Designing a Minibinder for a Cytochrome c Domain Protein

The target is a cytochrome c domain-containing protein from Pseudomonadota, possibly a single domain of it, and the binder is a 65-residue miniprotein.

Target sequence: MRLENLLLNACGNAIGLCLFSFPLVVAGADEALTKMLQNRIEQVRQDSGALKAAMAQGKEAAGFCVLCHGESGNSSKPEVPHLAGQNPVYLLDQLERFGDGRRDDYIMSPLAKKLTPDEKLALVIYYSNQERRTEFSTSMDPALLVRGREIYEKNCISCHGDDGRGKEGYAYIAALPEKYIAGTLTRFREPDGHRVNALMAAAASTLSNDDIDALAAYLSNLR

Starting binder sequence: LKAALNLLAWAAKRFDEDEREEFIRIVEFVMEEDSSDDDKKKLRKIRRKLKKGEDPEEVVKEFKK

Backbone model:
Amino acid sequence: MRLENLLLNACGNAIGLCLFSFPLVVAGADEALTKMLQNRIEQVRQDSGALKAAMAQGKEAAGFCVLCHGESGNSSKPEVPHLAGQNPVYLLDQLERFGDGRRDDYIMSPLAKKLTPDEKLALVIYYSNQERRTEFSTSMDPALLVRGREIYEKNCISCHGDDGRGKEGYAYIAALPEKYIAGTLTRFREPDGHRVNALMAAAASTLSNDDIDALAAYLSNLR
Amino acid sequence: LKAALNLLAWAAKRFDEDEREEFIRIVEFVMEEDSSDDDKKKLRKIRRKLKKGEDPEEVVKEFKK
């Protein structure tokens, strides 16, 4: 007899079977919601009236995002990325990744878990339509910039483009803060489960520390 | 301070009682971000009231005046 009251464990097993099924169903629902939001982004972008309304809603929703990401999504913090001008599919994907643990951050993860679908849509449309700041933030060694461009052209250009603006799910990485780029490439090269991305892990896997420094210098100065 | 209290008000409506520690963590983060000494005093009072178990929405409302 006992705590091996398998009736409770059997209820747990039956519940566990249902829970096993439920997580799969929930995962499918989340994917469907994400695709619905992506489709809605495209619909809104094609209608100038809807775009203007969504940007106004996004500006209001962004009221507290400015603490870290700066006015209009142009960060003044070296470890915090610009959101301004970022590809909307990438932004939405990153919010979903923060919420489900594929990207982990002490602050962004709990906040992303509490964003509603309407808030995500509005923020994504607002920030993707902002102008990215391209001012110099650091002085650069010309030899480092040339090396960074050469590495970029060999290893990154096929996904991120010659102008570093990416498209769809590929990030717009030109003019991001140098320290953010270096830290992010280091994280992709040395995956620890805190930011899961197999494509970027593979792309970053052969980069030396010197390569990362050169890429960060080049990309942070790329217009 | 205004953007900080806006974040806390937004979060207070969404974090459940069993998420109180996560909410306190956000208050502590905000205390370190671009806060003056006077603003930090207000945020410390908010943190103290939350640790005592006071209702997050009521606490933040008290300081948004």
């Amino acid at each position: 007899m006992r705590l091996e009251n398998l009736l409770l464990n059997a209820c747990g097993n039956a519940i566990g079977l249902c829970l096993f099924s439920f997580p799969l169903v929930v995962a499918g629902a989340d994917e469907a919601l994400t695709k619905m939001l992506q489709n809605r982004i495209e619909q809104v972008r094609q209608d100038s009236g809807a775009l203007k309304a969504a940007m106004a809603q996004g500006k209001e929703a962004a009221g507290f995002c400015v603490l870290c990401h700066g006015e209009s999504g142009n960060s003044s913090k070296p470890e915090v990325p610009h959101l301004a001008g970022q590809n909307p599919v990438y932004l939405l994907d990153q919010l979903e990744r923060f919420g489900d643990g594929r990207r982990d951050d002490y602050i962004m993860s709990p906040l992303a878990k509490k964003l509603t679908p309407d808030e995500k849509l509005a923020l994504v449309i607002y920030y993707s339509n902002q102008e990215r700041r391209t001012e110099f933030s650091t002085s650069m060694d010309p030899a480092l910039l040339v090396r960074g461009r050469e590495i970029y052209e060999k290893n990154c250009i096929s996904c991120h483009g010659d102008d570093g603006r990416g498209k769809e799910g590929y990030a717009y990485i030109a003019a991001l803060p140098e320290k953010y780029i270096a830290g992010t490439l280091t994280r992709f090269r040395e995956p620890d489960g805190h930011r899961v991305n197999a494509l970027m892990a593979a792309a970053a896997s052969t980069l030396s520390n010197d390569d990362i420094d050169a890429l960060a210098a080049y990309l942070s100065n790329l217009r | 301070l205004k953007a900080a209290l806006n974040l806390l008000a937004w979060a207070a409506k969404r974090f459940d009682e069993d998420e109180r520690e996560e909410f306190i963590r956000i208050v502590e983060f905000v205390m370190e971000e671009d806060s003056s000494d006077d603003d930090k005093k207000k945020l410390r009072k908010i943190r103290r009231k939350l640790k005592k178990g006071e209702d997050p929405e009521e606490v933040v409302k008290e300081f948004k005046k």

The site spans target residues G63 to C68, K77, and a stretch from Y106 to E119. It combines nonpolar side chains such as F64, L67, I107 and L111 with the charged K77, K114 and E119. The binder meets it with two helices and the loop between them.

All structures and binding outcomes here come from computation, and none is measured. Each round changes the template, meaning the best design so far, and is compared with it.

1. Would S35D tighten or loosen the predicted grip on the target? Neither, likely. Binder position 35 lies in a loop and makes no lasting contact with the target as either serine or aspartate, so the new negative charge has no evident partner. The starting design remains the template.

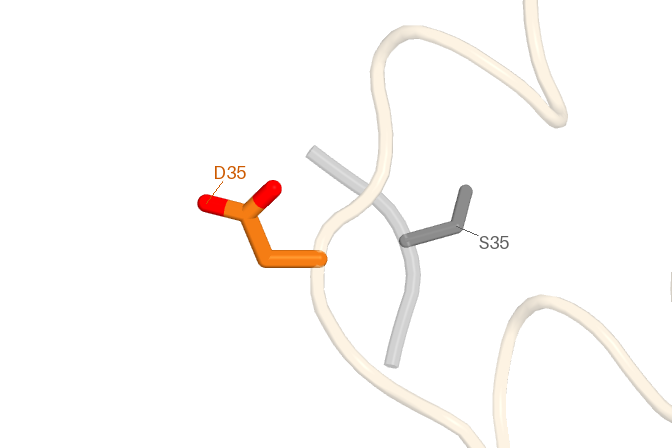
S35D, with no target residue near enough to draw; in the close-ups, old side chains are gray, new ones orange and target residues blue. Here and below, any dashes link polar atoms that lie close in one sampled model; the description keeps to bonds found in a majority of the models.

2. Is the W10F/R14K variant predicted to gain or lose affinity? It gains affinity. Both changes are in helix 1. W10 lies against target F64, K114, L115 and E119, with a hydrogen bond to E119. F10 gives up E119, keeps the others and reaches L111, so a smaller, wholly nonpolar ring may suit this hydrophobic patch. K14 keeps the arginine's salt bridge to target E119 and its packing on K114, but hydrogen-bonds to the backbone of K114, whereas R14 bonds to that residue through its own backbone. Elsewhere, binder A3, N6 and I26 pick up target V66, G63 and I107, respectively. The credit cannot be divided between the changes, and both enter the template.

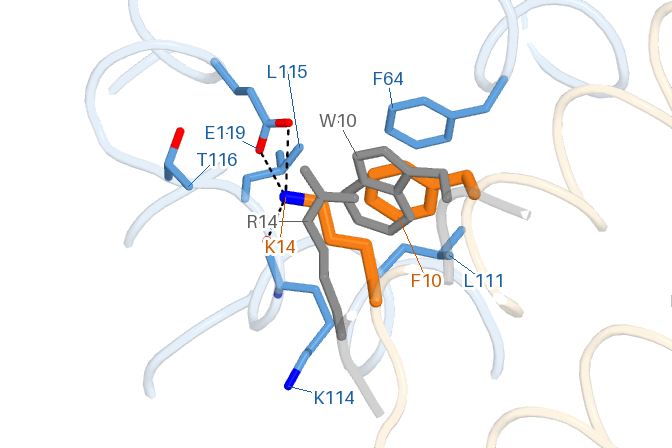
W10F/R14K beside target F64, L111, K114, L115, T116 and E119.

3. Is predicted binding lower or higher after N6H/F10I? Much lower, and the model finds no reliable way to place the binder. In the template, N6 rests on target G63 and F10 covers the patch of F64, L111 and L115. Isoleucine may lack the reach and flat face of the ring, or histidine may be too bulky against G63. The template stays as it is.

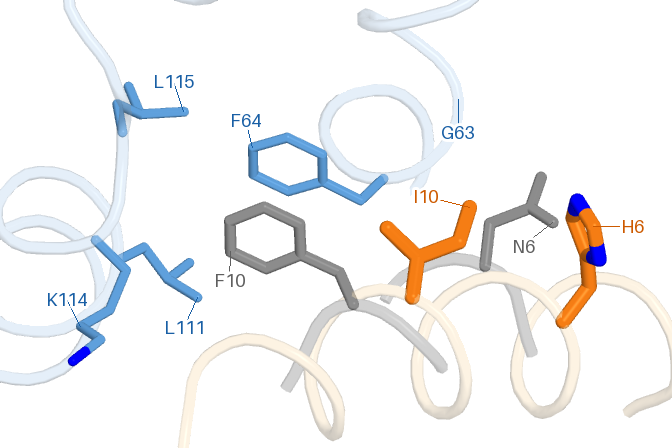
N6H/F10I overlaid on the template's pose, with target G63, F64, L111, K114 and L115.

4. Is the N6Q/E33Q variant expected to bind more strongly than the template? Yes, more strongly. In helix 1, the longer Q6 rests on target G63 just as N6 does. In helix 2, E33 forms a salt bridge with target K77, while Q33 hydrogen-bonds to that lysine and also packs against L67. A neutral amide may sit more comfortably than a charge beside the leucine, although neither change is tested alone. Binder F10 loses touch with target K114. Both changes are carried forward.

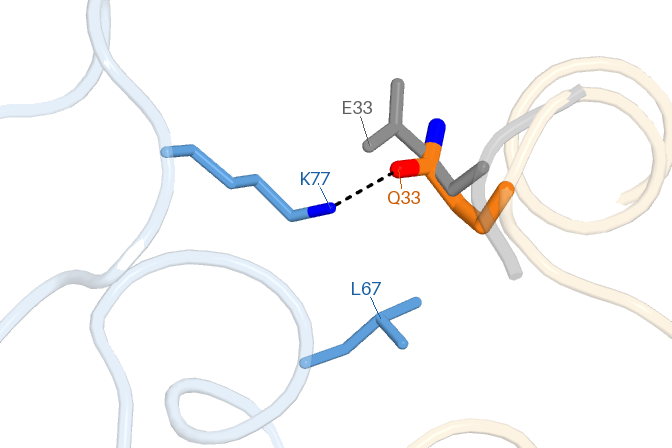
E33Q with target L67 and K77.

5. Is it true that A3P would leave predicted binding unaffected? No, binding would rise. Alanine and proline both lie against target V66 and L67, so the contacts alone do not explain the gain. Proline usually disrupts helices but is well tolerated in their first turn, where it may stiffen the start of helix 1 and offer a little more nonpolar surface. P3 joins the template.

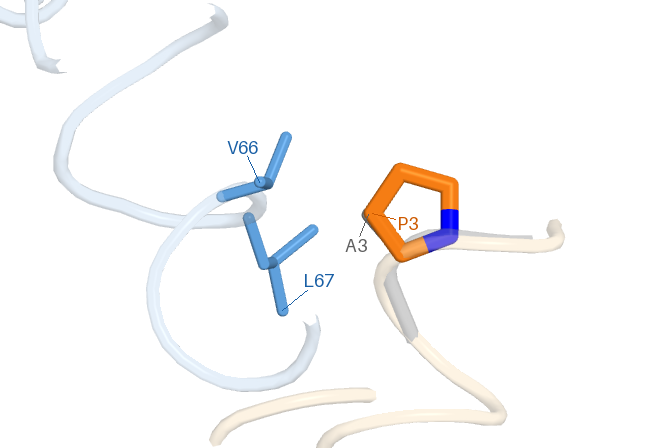
A3P with target V66 and L67.

6. Would Q6N/F23V tighten or loosen the modelled grip? Loosen it. N6 still touches target G63, and position 23 in helix 2 has no steady contact before or after. Yet binder E22 leaves target P110, I26 leaves I107, and the backbone of K14 loses its hydrogen bond to K114. New contacts of F10 with target K114 and V30 with L67 do not make up for this. Shrinking F23 may alter how the binder's helices pack together, though the shorter residue at position 6 could also contribute. Neither change is kept.

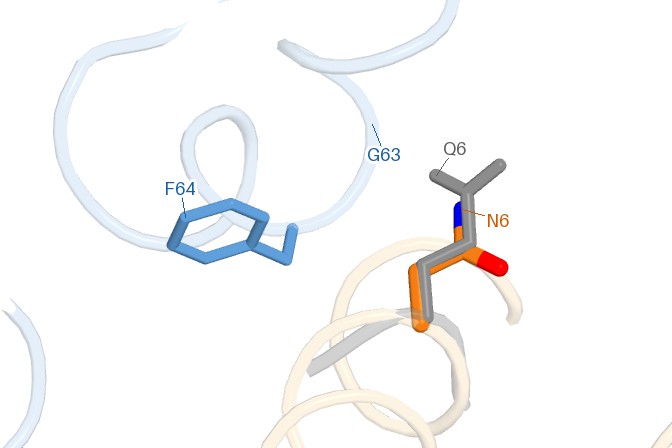
Q6N with target G63 and F64.

7. Does the Q6N/I26Y variant gain or lose predicted affinity? It loses a great deal, and no dependable complex emerges. Q6N again shortens the side chain on target G63. I26, in helix 2, nestles against target I107 and L111, where a large ring with a polar tip plausibly fits poorly. This round alone cannot separate the two effects, and the template is unchanged.

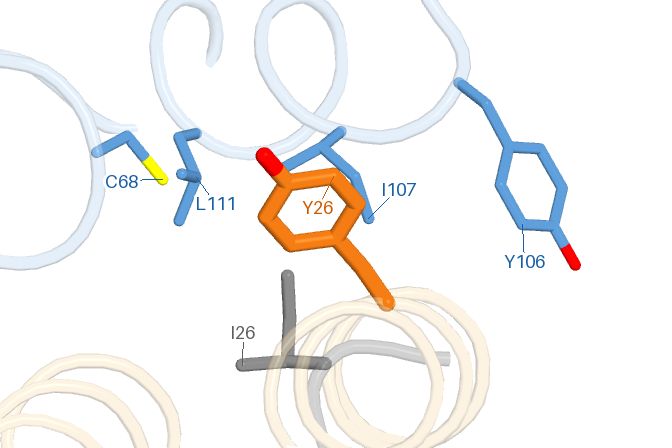
I26Y superimposed on the template's pose, with target C68, Y106, I107 and L111.

8. After I26Y/S35D, is computed binding lower or higher? Far lower. Y26 hydrogen-bonds to the backbone of target I107 and L111 and packs on I107 and P110, but gives up the isoleucine's packing on L111. Helix 1 shifts its contacts too: P3 loses target V66 and L7 loses L111, while Q6 gains packing and a backbone bond at F64, and F10 regains K114. D35 touches nothing steadily and makes little difference in round 1, so tyrosine is the likely cause. Its hydrogen bonds apparently cannot replace a snug nonpolar fit. The variant is set aside.

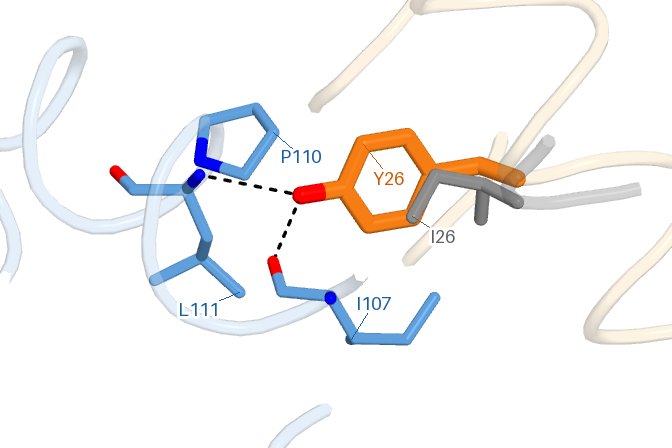
I26Y with target I107, P110 and L111.

9. Is Q6N/E22Q predicted to be a stronger binder than the template? No, much weaker. N6 stays on target G63, and Q22 in helix 2 stays on P110, as the glutamate does. The contact that goes is the hydrogen bond from the backbone of binder K14 to target K114. The pair shortens one side chain and removes a negative charge, but the contacts say little about why the drop is so large. The template stands.

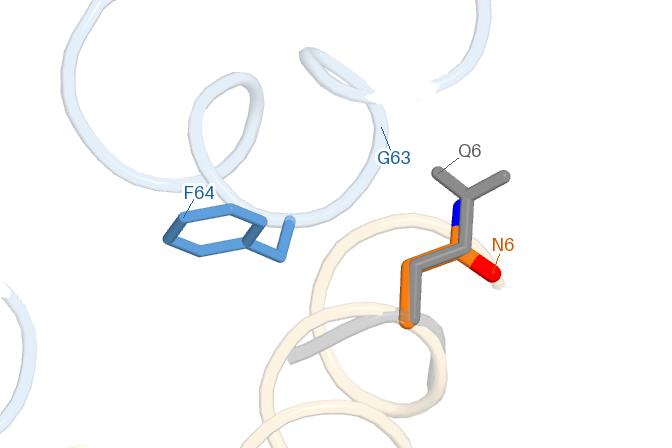
Q6N next to target G63 and F64.

10. Would K14M/F29Y leave binding unaffected in the model? No, it would drop sharply, with no trustworthy binding pose. Binder K14 hydrogen-bonds with target K114 and forms a salt bridge with E119. Methionine has a similar length but no charged amine. F29, in helix 2, lies on target C68 and I107, and tyrosine would bring a hydroxyl to that nonpolar spot. Either change could be responsible, and neither is adopted.

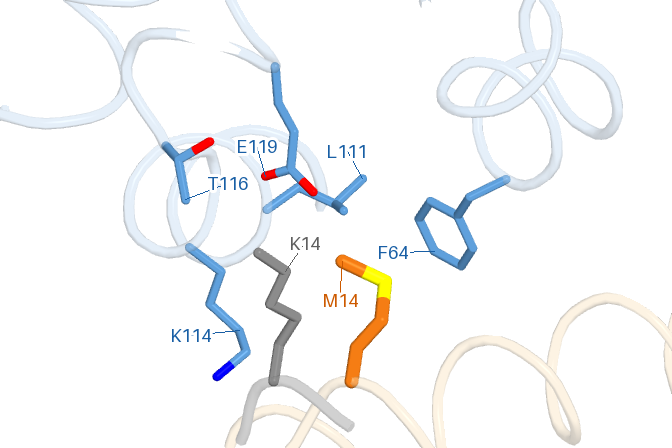
K14M with target F64, L111, K114, T116 and E119.

11. Would P3Y/R25A tighten or loosen the expected hold on the target? Loosen it. Y3 keeps target V66 and L67 and adds a hydrogen bond to E71. In helix 2, A25 still touches target Y106 but cannot make the arginine's hydrogen bond to its backbone. Binder I26 also loses I107, while F10 regains K114. The new bond at E71 may be too little to offset the loss of the proline and a looser seat for helix 2. The template keeps P3 and R25.

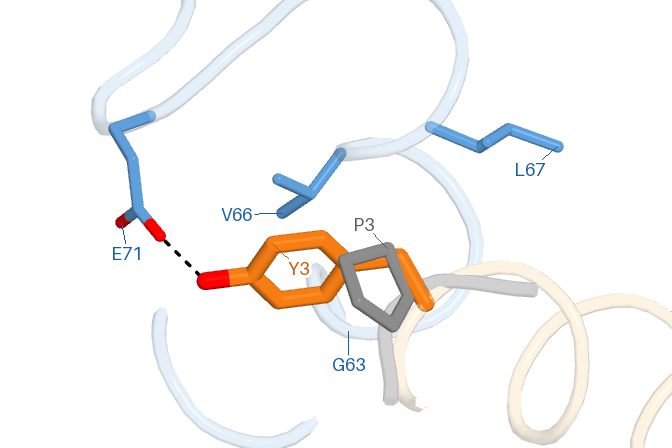
P3Y with target G63, V66, L67 and E71.

12. Is the K14Q/I26V variant computed to gain or lose affinity? It loses heavily, and its position on the target becomes uncertain. Glutamine can hydrogen-bond but cannot replace the lysine's salt bridge to target E119. Valine is one carbon smaller than isoleucine and may fall short of target I107 and L111. Their shares of the loss are unknown, and both are discarded.

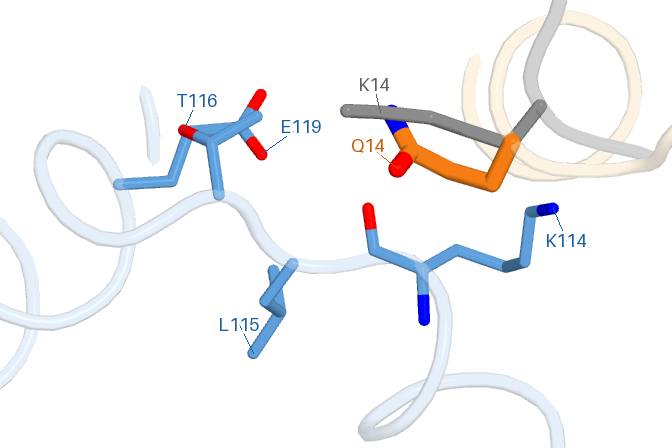
K14Q laid over the template's pose, with target K114, L115, T116 and E119.

13. Is predicted binding lower or higher with L7I/K14Q? Much lower, again without a credible pose. L7, in helix 1, lies against target F64 and L111, and isoleucine branches closer to the backbone, which could spoil that fit. K14Q once more removes the charge facing target E119. Its presence in this round and the previous one casts suspicion on it without clearing L7I. The template is retained.

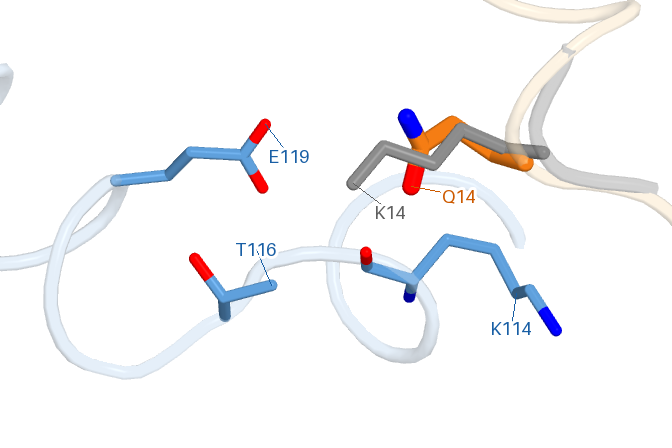
K14Q overlaid on the template's pose, with target K114, T116 and E119.

14. Is the K14E/E22K variant a stronger predicted binder than the template? No, far weaker, and the model cannot settle on a complex. The swap preserves the binder's net charge but puts an acid where K14 pairs with target E119. It also replaces E22, which rests on target P110, with a positive side chain on the face that meets K114. Repulsion at either place is plausible, and the swap is not kept.

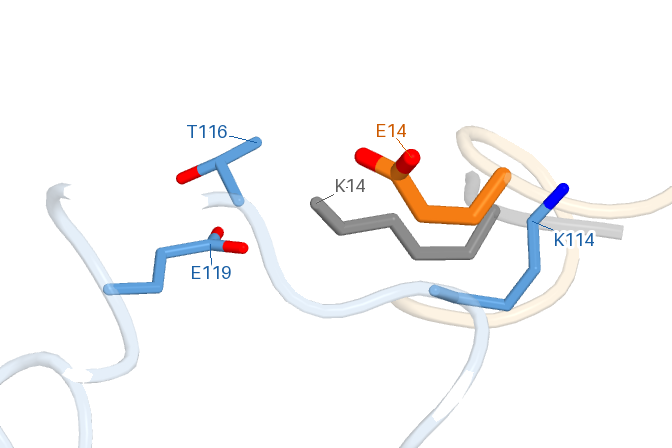
K14E placed on the template's pose, with target K114, T116 and E119.

15. Is it true that E22Q alone would leave predicted binding unaffected? No, binding would fall steeply. Q22 only grazes target P110, and the backbone of binder K14 loses its hydrogen bond to K114, although F10 regains contact with that residue. This change could therefore account for the drop in round 9 by itself. E22 has no salt bridge to the target, so the contacts explain the size of the loss poorly. Its charge may help hold nearby binder residues in place or attract target K114 from a distance. E22 stays.

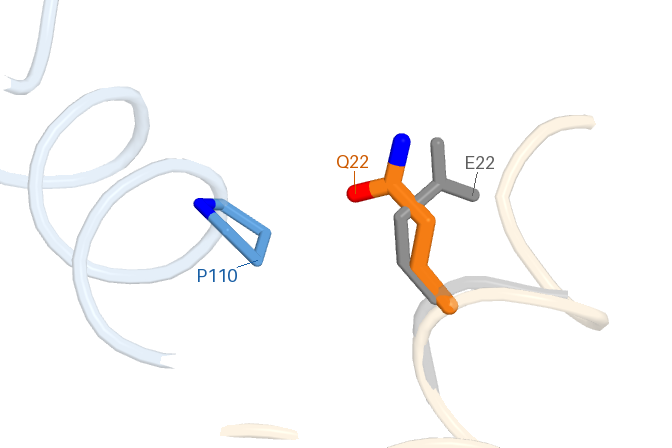
E22Q with target P110.

16. Would F15A/R25M tighten or loosen the predicted grip? Loosen it greatly, leaving no convincing pose. F15 reaches from the binder's loop onto target P110, L111 and K114, and alanine removes the ring that covers them. Methionine at 25 could still lie against target Y106 but lacks the arginine's hydrogen-bonding group. Both losses may matter, and the template is unchanged.

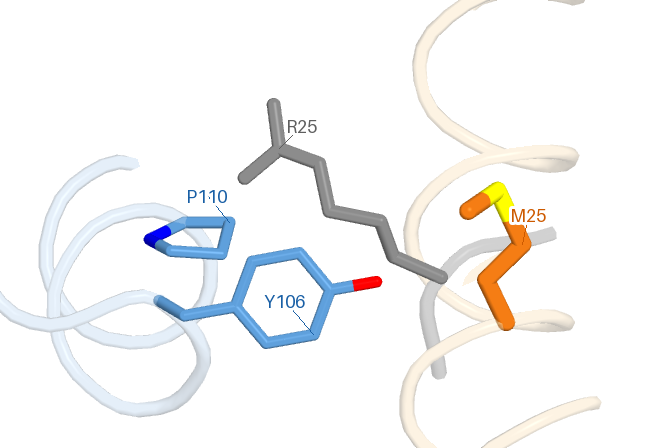
R25M with target Y106 and P110.

The best design overall is the template from round 5, which carries A3P/N6Q/W10F/R14K/E33Q. It is predicted to bind far better than the starting design, and its interface is modelled with confidence.

Final binder sequence: LKPALQLLAFAAKKFDEDEREEFIRIVEFVMEQDSSDDDKKKLRKIRRKLKKGEDPEEVVKEFKK

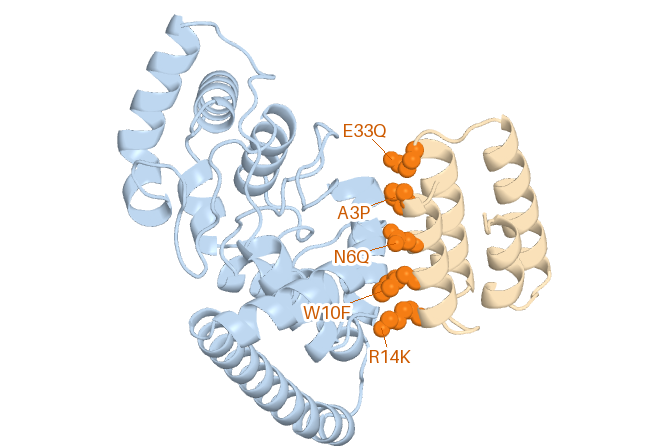
The whole final complex, with the target in pale blue, the binder in pale orange and side chains that differ from the start as orange spheres.

For this target, the predictions favor a closely fitted nonpolar center. Binder L7 and F10 cover target F64 and L111, the ring of F15 lies over P110, L111 and K114, and I26 and F29 flank I107. At one edge they favor proline at 3 against target V66 and L67, with glutamines at 6 and 33 meeting G63 and K77. Around the remaining rim they favor a positive lysine at 14 for target E119 and K114, an acid at 19 for K114, glutamate at 22 beside P110, and arginine at 25 for the backbone of Y106.

The clearest things to avoid are neutralizing E22 and putting tyrosine at 26. Every variant that removes the positive charge at 14, or trades the ring at 10 or 15 for a nonaromatic side chain, also fares much worse in the predictions, though always alongside a second change. Position 35 appears tolerant of aspartate. Added hydrogen bonds do not by themselves signal better predicted binding, especially when existing packing is lost.